User: The target is a PilZ domain-containing protein from Nitrospirota. Where does this 93-residue minibinder sit on it?

Target: MGFKRKHSRMDVGRSGQLQRGSLSASCTVLDVSESGMRIESRMFVKTGDSLQLTIDLGRGQALSCTIQPAHVRSPRFGAKITAITVENQERLTQILDERIQRQFSSR

Starting binder: SLNLEDLSDEEFEEQKKRLIKSYKIIKKFVKKAKKKGRKKITKKELKDFVKDFEKKHGVKLNADELIDIMSGDEAEADDLEDYMDAITDAASQ

Here is the predicted structure of the unmutated complex.
């Protein structure tokens, strides 16, 4: 049986940027999973908003996508990805897979 | 445009208070329009109300984000109220 990995949560906070129209704010992406992500920010949001998210991946790399808040408990909210390019989706998948590989390797 | 990360904690708290107060004022305007049978508010009407209120009272209202969510020249009055309620609820937590 080959190892099949589910997307794990990205447990360590990563810096990001949110944009909604002319408003922008920094954020922390607390975790990312198959079902969504949790975000902390000064930006006040409404369920059903459409936000542009850019996540800093380090080394001059970034991941961009469109998200929709689903559960708001300010200053945090849960969100799901509603639009993402194939390139950014592959980047997200690679990062989640690499994180799992590093965790096993460092044991 | 506004970048919230540039604000100090004190400036952010002050902007939060201003946002809540501004939306209470704008909600009264929207409710008056609804009582007159209006279902929609135009972007021009909202901008004019804000400008006139600011001139009359010598204050600045925080309305740019509300105007930004109006994708066309107008929005449903109920949608504007729902947005303002959701944002002020979040800001009050």
């Amino acid at each position: 049986m080959g190892f099949k990995r589910k997307h794990s949560r990205m447990d360590v906070g990563r810096s990001g940027q949110l944009q909604r129209g002319s408003l922008s704010a920094s954020c922390t992406v607390l975790d990312v999973s198959e079902s969504g992500m949790r975000i902390e920010s000064r930006m006040f949001v409404k369920t059903g908003d459409s936000l542009q998210l850019t996540i800093d991946l380090g080394r001059g790399q970034a991941l961009s996508c469109t998200i929709q808040p689903a559960h708001v408990r300010s200053p945090r909210f849960g969100a799901k990805i509603t639009a993402i390019t194939v390139e950014n989706q592959e980047r997200l998948t690679q990062i989640l897979d690499e994180r799992i590989q590093r965790q096993f390797s460092s044991r | 445009s506004l970048n919230l990360e540039d604000l100090s904690d004190e400036e952010f708290e002050e902007q939060k208070k201003r946002l809540i107060k501004s939306y209470k004022i704008i909600k009264k305007f929207v409710k008056k329009a609804k009582k007159k049978g209006r279902k929609k508010i135009t972007k021009k009407e909202l901008k004019d109300f804000v400008k006139d209120f600011e001139k009359k009272h010598g204050v600045k209202l925080n309305a740019d984000e509300l105007i930004d969510i109006m994708s066309g020249d107008e929005a449903e009055a109920d949608d504007l109220e729902d947005y303002m309620d959701a944002i002020t609820d979040a800001a009050s937590q």

Expert: It covers strands and loops, including the target's Arg20 to Ser26, Arg42 to Lys46, and Ser74. All structures and binding changes here come from computation, not measurement.

User: Binder Asp68, in helix 3, hydrogen-bonds to target Ser22. After Asp68Glu, does the binder hold on more or less avidly?

Expert: More avidly, by prediction, so the swap is kept. Glu68 retains the hydrogen bonds and also rests against that serine, probably thanks to its longer reach.

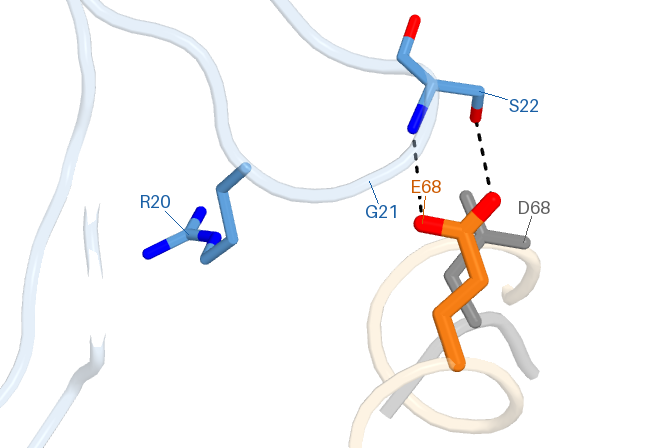
Asp68Glu beside target Arg20, Gly21 and Ser22, with the old side chain gray, the new one orange and target residues blue. These views use one predicted model apiece and draw its polar contacts as dashes; some don't hold up in repeat predictions, and the text doesn't count them.

User: Binder Leu2, in the opening loop, pairs backbones with target Ser22 and Ser24 and touches target Leu23. Does Leu2Lys push affinity up or down from the best design so far?

Expert: Neither direction, as modelled, so leucine stays. Lysine preserves those contacts, its long stem perhaps standing in for leucine.

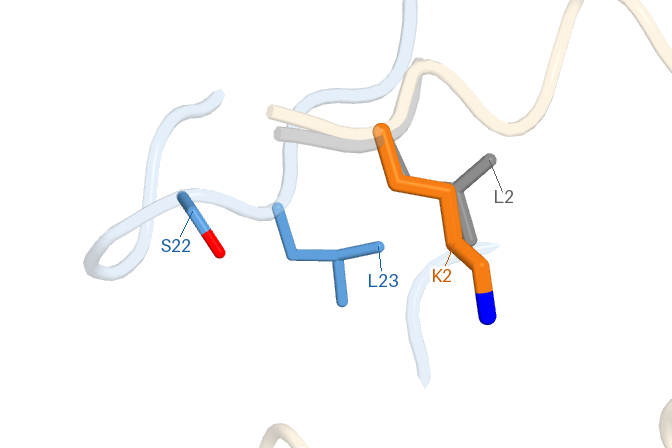
Leu2Lys beside target Ser22 and Leu23.

User: Consider Gln15Tyr in binder helix 1, where glutamine makes no lasting target contact. Does it raise, lower or preserve binding?

Expert: It raises predicted binding greatly and is carried forward. Tyr15 lies against target Phe44, likely helping bury that hydrophobic ring.

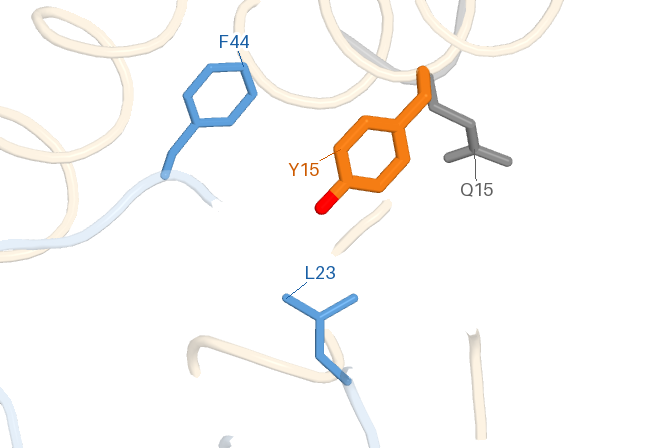
Gln15Tyr with target Leu23 and Phe44.

User: Binder Ala86, in helix 4, touches target Lys46. Does Ala86Asp cost us any binding?

Expert: Yes, computed binding falls, although Asp86 adds a salt bridge to that lysine. The bridge may not repay aspartate's poor helix propensity and the cost of shedding water.

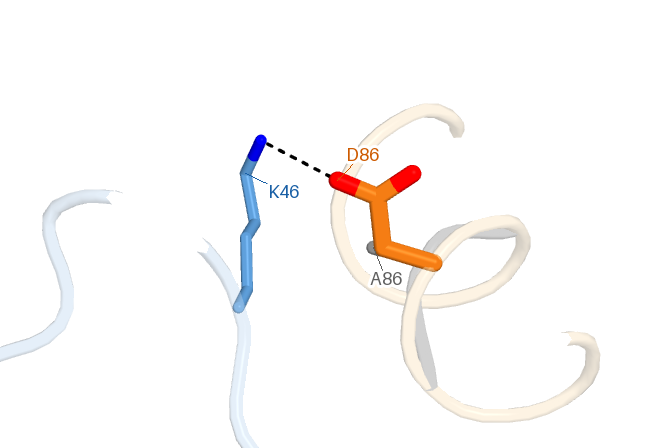
Ala86Asp beside target Lys46.

User: Also in helix 4, Ala90 touches target Phe44, and its backbone hydrogen-bonds to target Ser74. Would Ala90Gln help or hurt?

Expert: Neither, really, in the prediction, so alanine stays. Gln90 reaches target Val72 and bonds to the backbone of target Val45, but binder Tyr15 loses its Phe44 contact, possibly offsetting the gains.

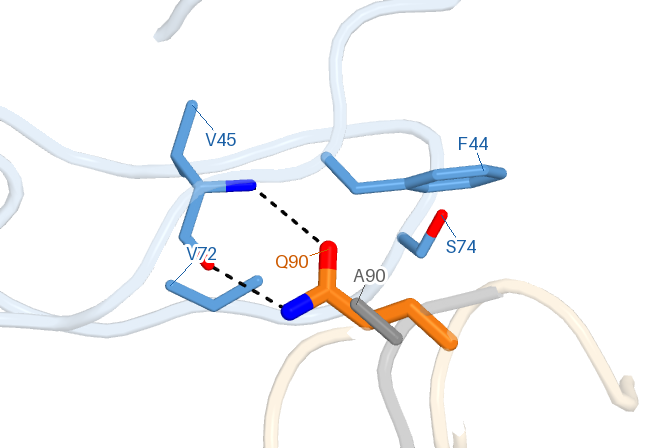
Ala90Gln with target Phe44, Val45, Val72 and Ser74.

User: Binder Leu7, in the opening loop, hydrogen-bonds to target Arg42 through its backbone. Is binding more or less avid after Leu7Ala?

Expert: Far less avid, the model suggests. That bond survives, but binder Leu4 slips off target Met43, and binder Gln93 stops nestling against target Ser74. Leucine may brace the loop.

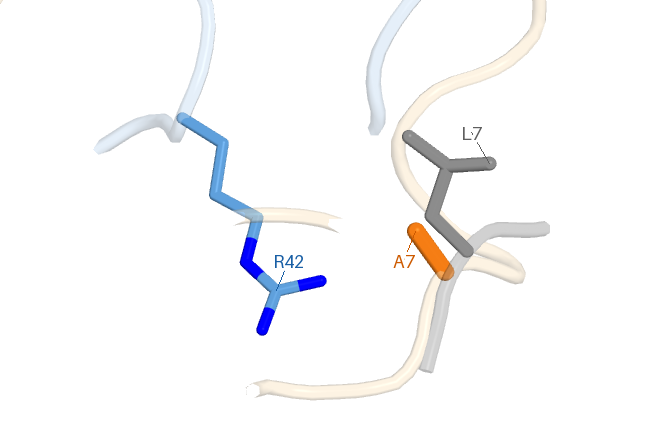
Leu7Ala beside target Arg42.

User: In helix 4, Ile87 sits against target Phe44 and Val45. Does Ile87Val move affinity up or down?

Expert: Down, as computed. Val87 only grazes the phenylalanine, so it is probably too short to fill the space.

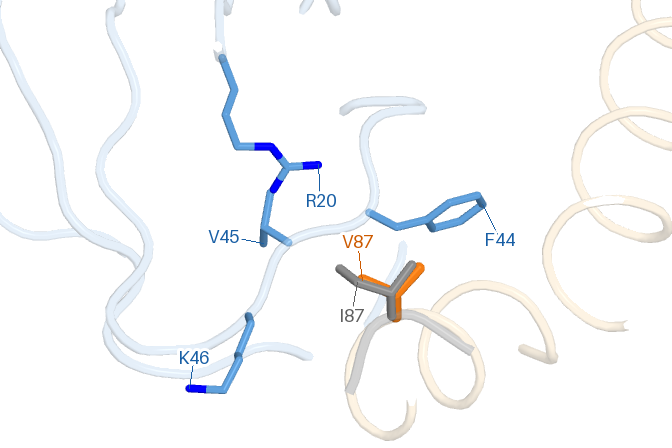
Ile87Val with target Arg20, Phe44, Val45 and Lys46.

User: Consider Leu2Ser, back at the leucine touching target Leu23. Is binding raised, lowered or preserved?

Expert: Lowered, by prediction. The backbone pairing remains, but the Leu23 contact goes. Since lysine kept that contact and was tolerated, side-chain length seems to matter.

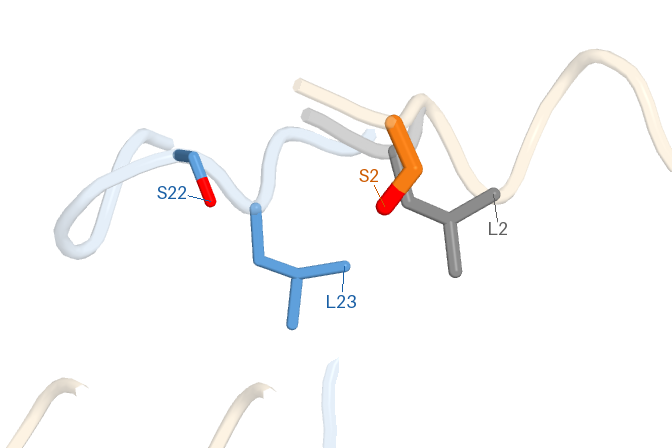
Leu2Ser beside target Ser22 and Leu23.

User: Binder Lys16, in helix 1, leans on target Phe44. Does Lys16Leu cost anything?

Expert: Yes, a great deal of predicted binding. Leu16 still meets the ring, but binder Tyr15 no longer does, and binder Gln93 loses its packing with target Ser74. The branched side chain may disturb its neighbours.

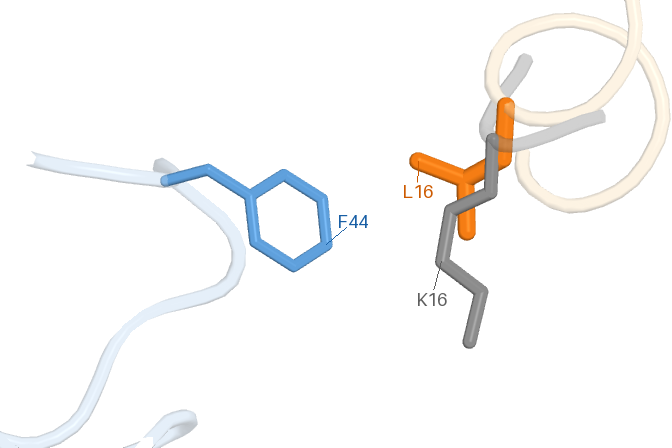
Lys16Leu beside target Phe44.

User: At the binder's tip, Ser1 touches target Ser22. Would Ser1Gln help or hurt?

Expert: Neither is expected, so serine stays. Gln1 merely brushes target Ser22 and Leu23, suggesting this terminal side chain contributes little.

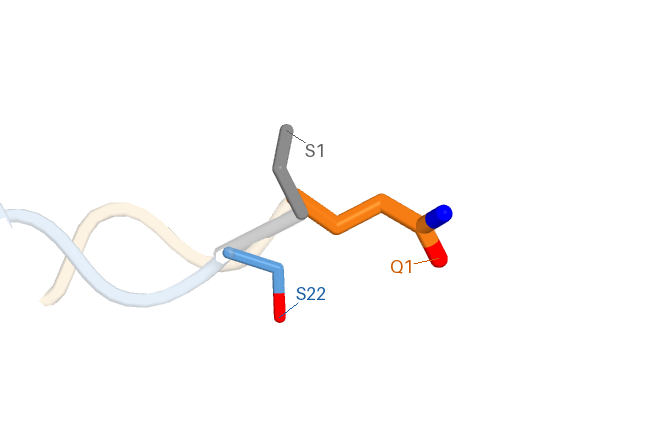
Ser1Gln beside target Ser22.

User: In the binder's opening loop, Glu5 touches target Ser26 and hydrogen-bonds to its backbone. After Glu5Phe, is binding more or less avid?

Expert: Less avid, as modelled. Phe5 still touches the serine, but its ring cannot make the hydrogen bond, which likely explains the drop.

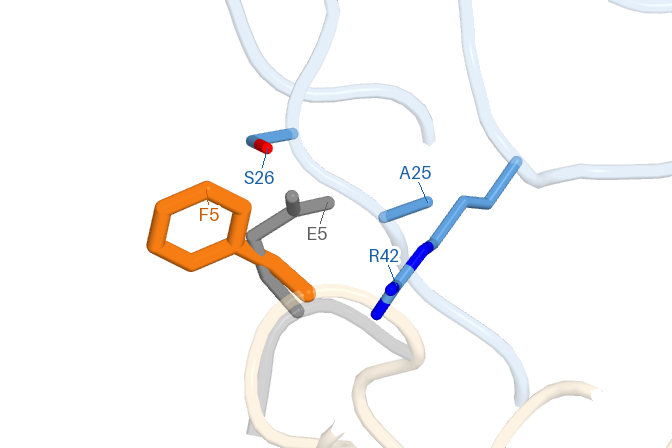
Glu5Phe with target Ala25, Ser26 and Arg42.

User: This round returns to binder Ala90, by target Phe44 and Ser74. Does Ala90Ser send affinity up or down?

Expert: Neither way, by prediction, and it isn't kept. Ser90 makes the same contacts, presumably because it is nearly as small.

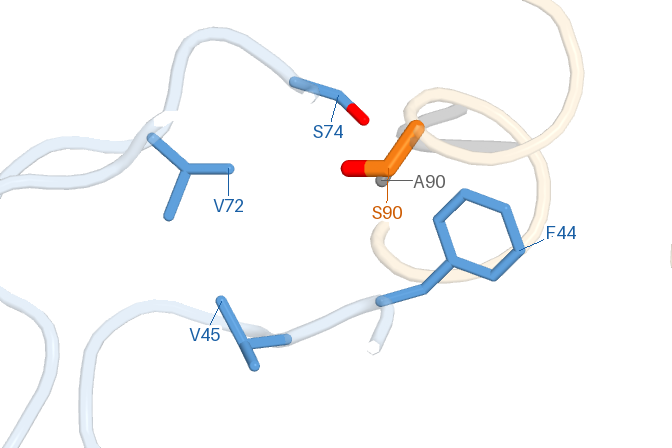
Ala90Ser with target Phe44, Val45, Val72 and Ser74.

User: Consider Ala90Lys, at that same spot against target Phe44. Does it raise, lower or preserve binding?

Expert: It lowers computed binding sharply. Lys90 touches target Phe44, Val72 and Ser74 without hydrogen bonding, and binder Glu65 loses a salt bridge to target Arg20. Glutamine was tolerated, so positive charge near this basic surface is a likelier cause than size.

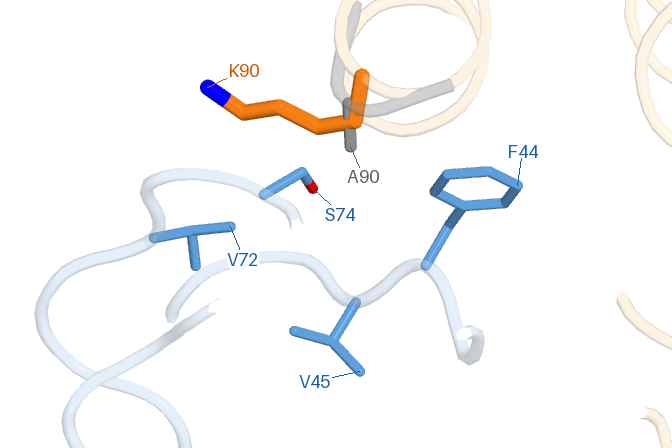
Ala90Lys with target Phe44, Val45, Val72 and Ser74.

User: Binder Phe12, in helix 1, lies against target Arg42 and Phe44. Does Phe12Ile cost us binding?

Expert: Yes, the predicted loss is large. No reliable bound arrangement emerges, so the new contacts are unknown. A flat ring may be needed to span both residues.

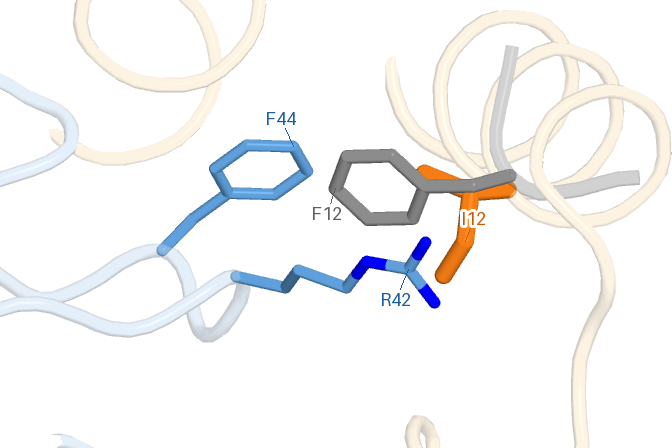
Phe12Ile with target Arg42 and Phe44.

User: Would Ile87Tyr, replacing the isoleucine on target Phe44 and Val45, help or hurt?

Expert: Hurt badly, the model says, even though Tyr87 keeps those contacts and hydrogen-bonds to target Arg20 and Asp49. With valine also worse, the space seems sized for isoleucine.

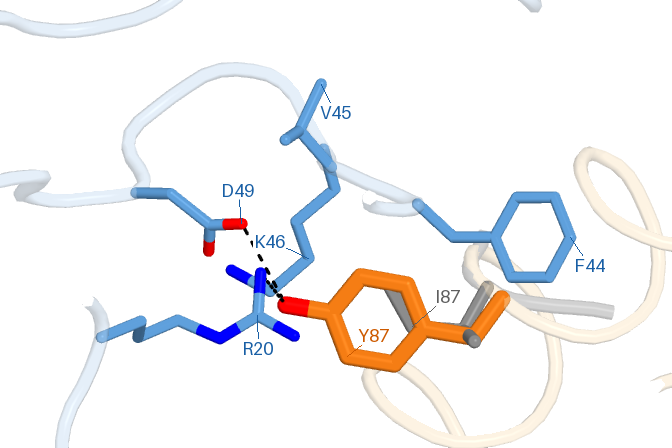
Ile87Tyr with target Arg20, Phe44, Val45, Lys46 and Asp49.

User: Binder Leu19, in helix 1, also meets target Phe44. After Leu19Tyr, does the design bind more or less avidly?

Expert: Much less avidly, as computed. Tyr19 still reaches the ring, but binder Ala90 loses it, and binder Leu4 leaves target Met43. The extra bulk may wedge the surfaces apart.

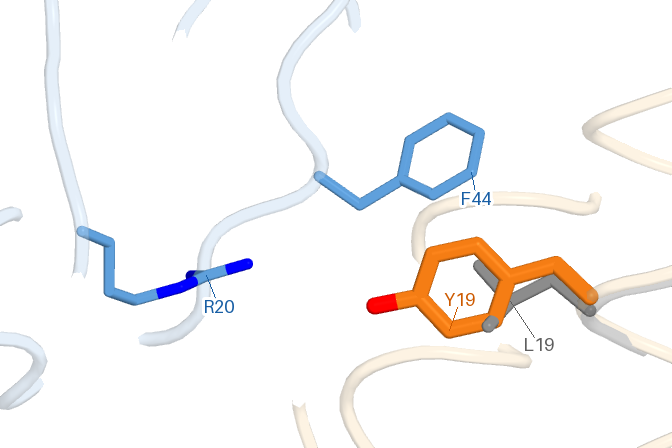
Leu19Tyr with target Arg20 and Phe44.

User: In helix 1, Asp9 forms a salt bridge with target Arg42. Does Asp9Leu push affinity up or down?

Expert: Neither, by prediction, so aspartate stays. Leu9 hardly reaches the arginine, but binder Glu5 takes over the salt bridge, which may compensate.

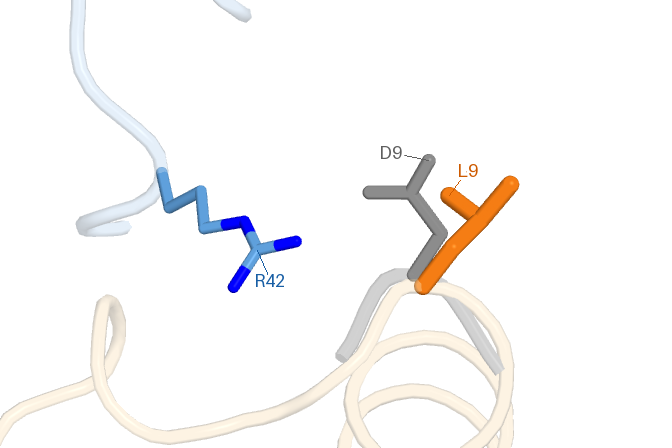
Asp9Leu beside target Arg42.

User: Consider Tyr83Met in helix 4, where tyrosine hydrogen-bonds to target Arg20 and touches target Lys46. Is binding raised, lowered or preserved?

Expert: Lowered, in the model. Met83 keeps the lysine contact, and binder Ile69 now meets the arginine, but that apparently cannot replace the lost hydrogen bond.

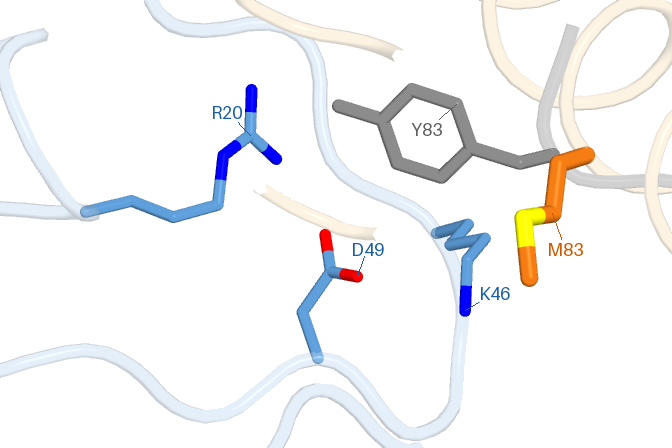
Tyr83Met with target Arg20, Lys46 and Asp49.

User: Which design ranks best overall?

Expert: The one carrying Asp68Glu and Gln15Tyr. It is predicted to bind far better than the start, with a confidently modelled interface.

Its sequence: SLNLEDLSDEEFEEYKKRLIKSYKIIKKFVKKAKKKGRKKITKKELKDFVKDFEKKHGVKLNADELIEIMSGDEAEADDLEDYMDAITDAASQ

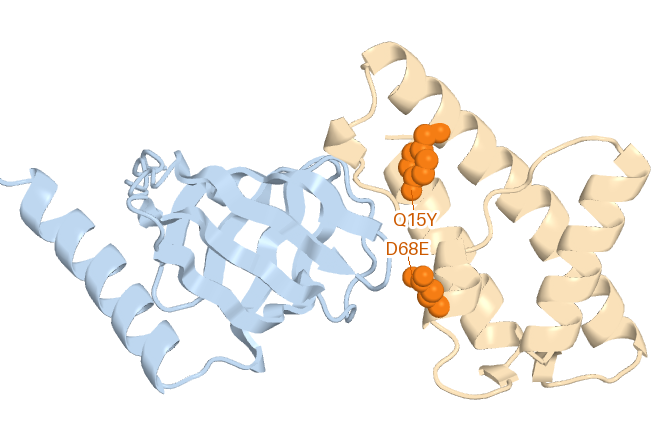
The whole complex, target pale blue and binder pale orange, with binder Tyr15 and Glu68 as orange spheres.

User: So what does this target want from a binder?

Expert: The predictions favor a closely fitted shell around target Phe44: aromatic rings at binder positions 12 and 15, lysine at 16, leucine at 19 and isoleucine at 87. Position 90 accepts alanine, serine or glutamine.

They also favor a binder loop pairing backbones with target Ser22 and Ser24, with a long side chain at 2, Leu4 making broad contact, a hydrogen-bond acceptor at 5 and leucine at 7. Binder Glu68 and Tyr83 supply hydrogen bonds to target Ser22 and Arg20, respectively.

They argue against resizing or reshaping the binder's side chains at 12, 16, 19 and 87, trimming 2 or 7, and placing lysine at 90 or aspartate at 86. An added hydrogen bond or salt bridge does not guarantee better predicted binding, so preserve the fit around target Phe44 first.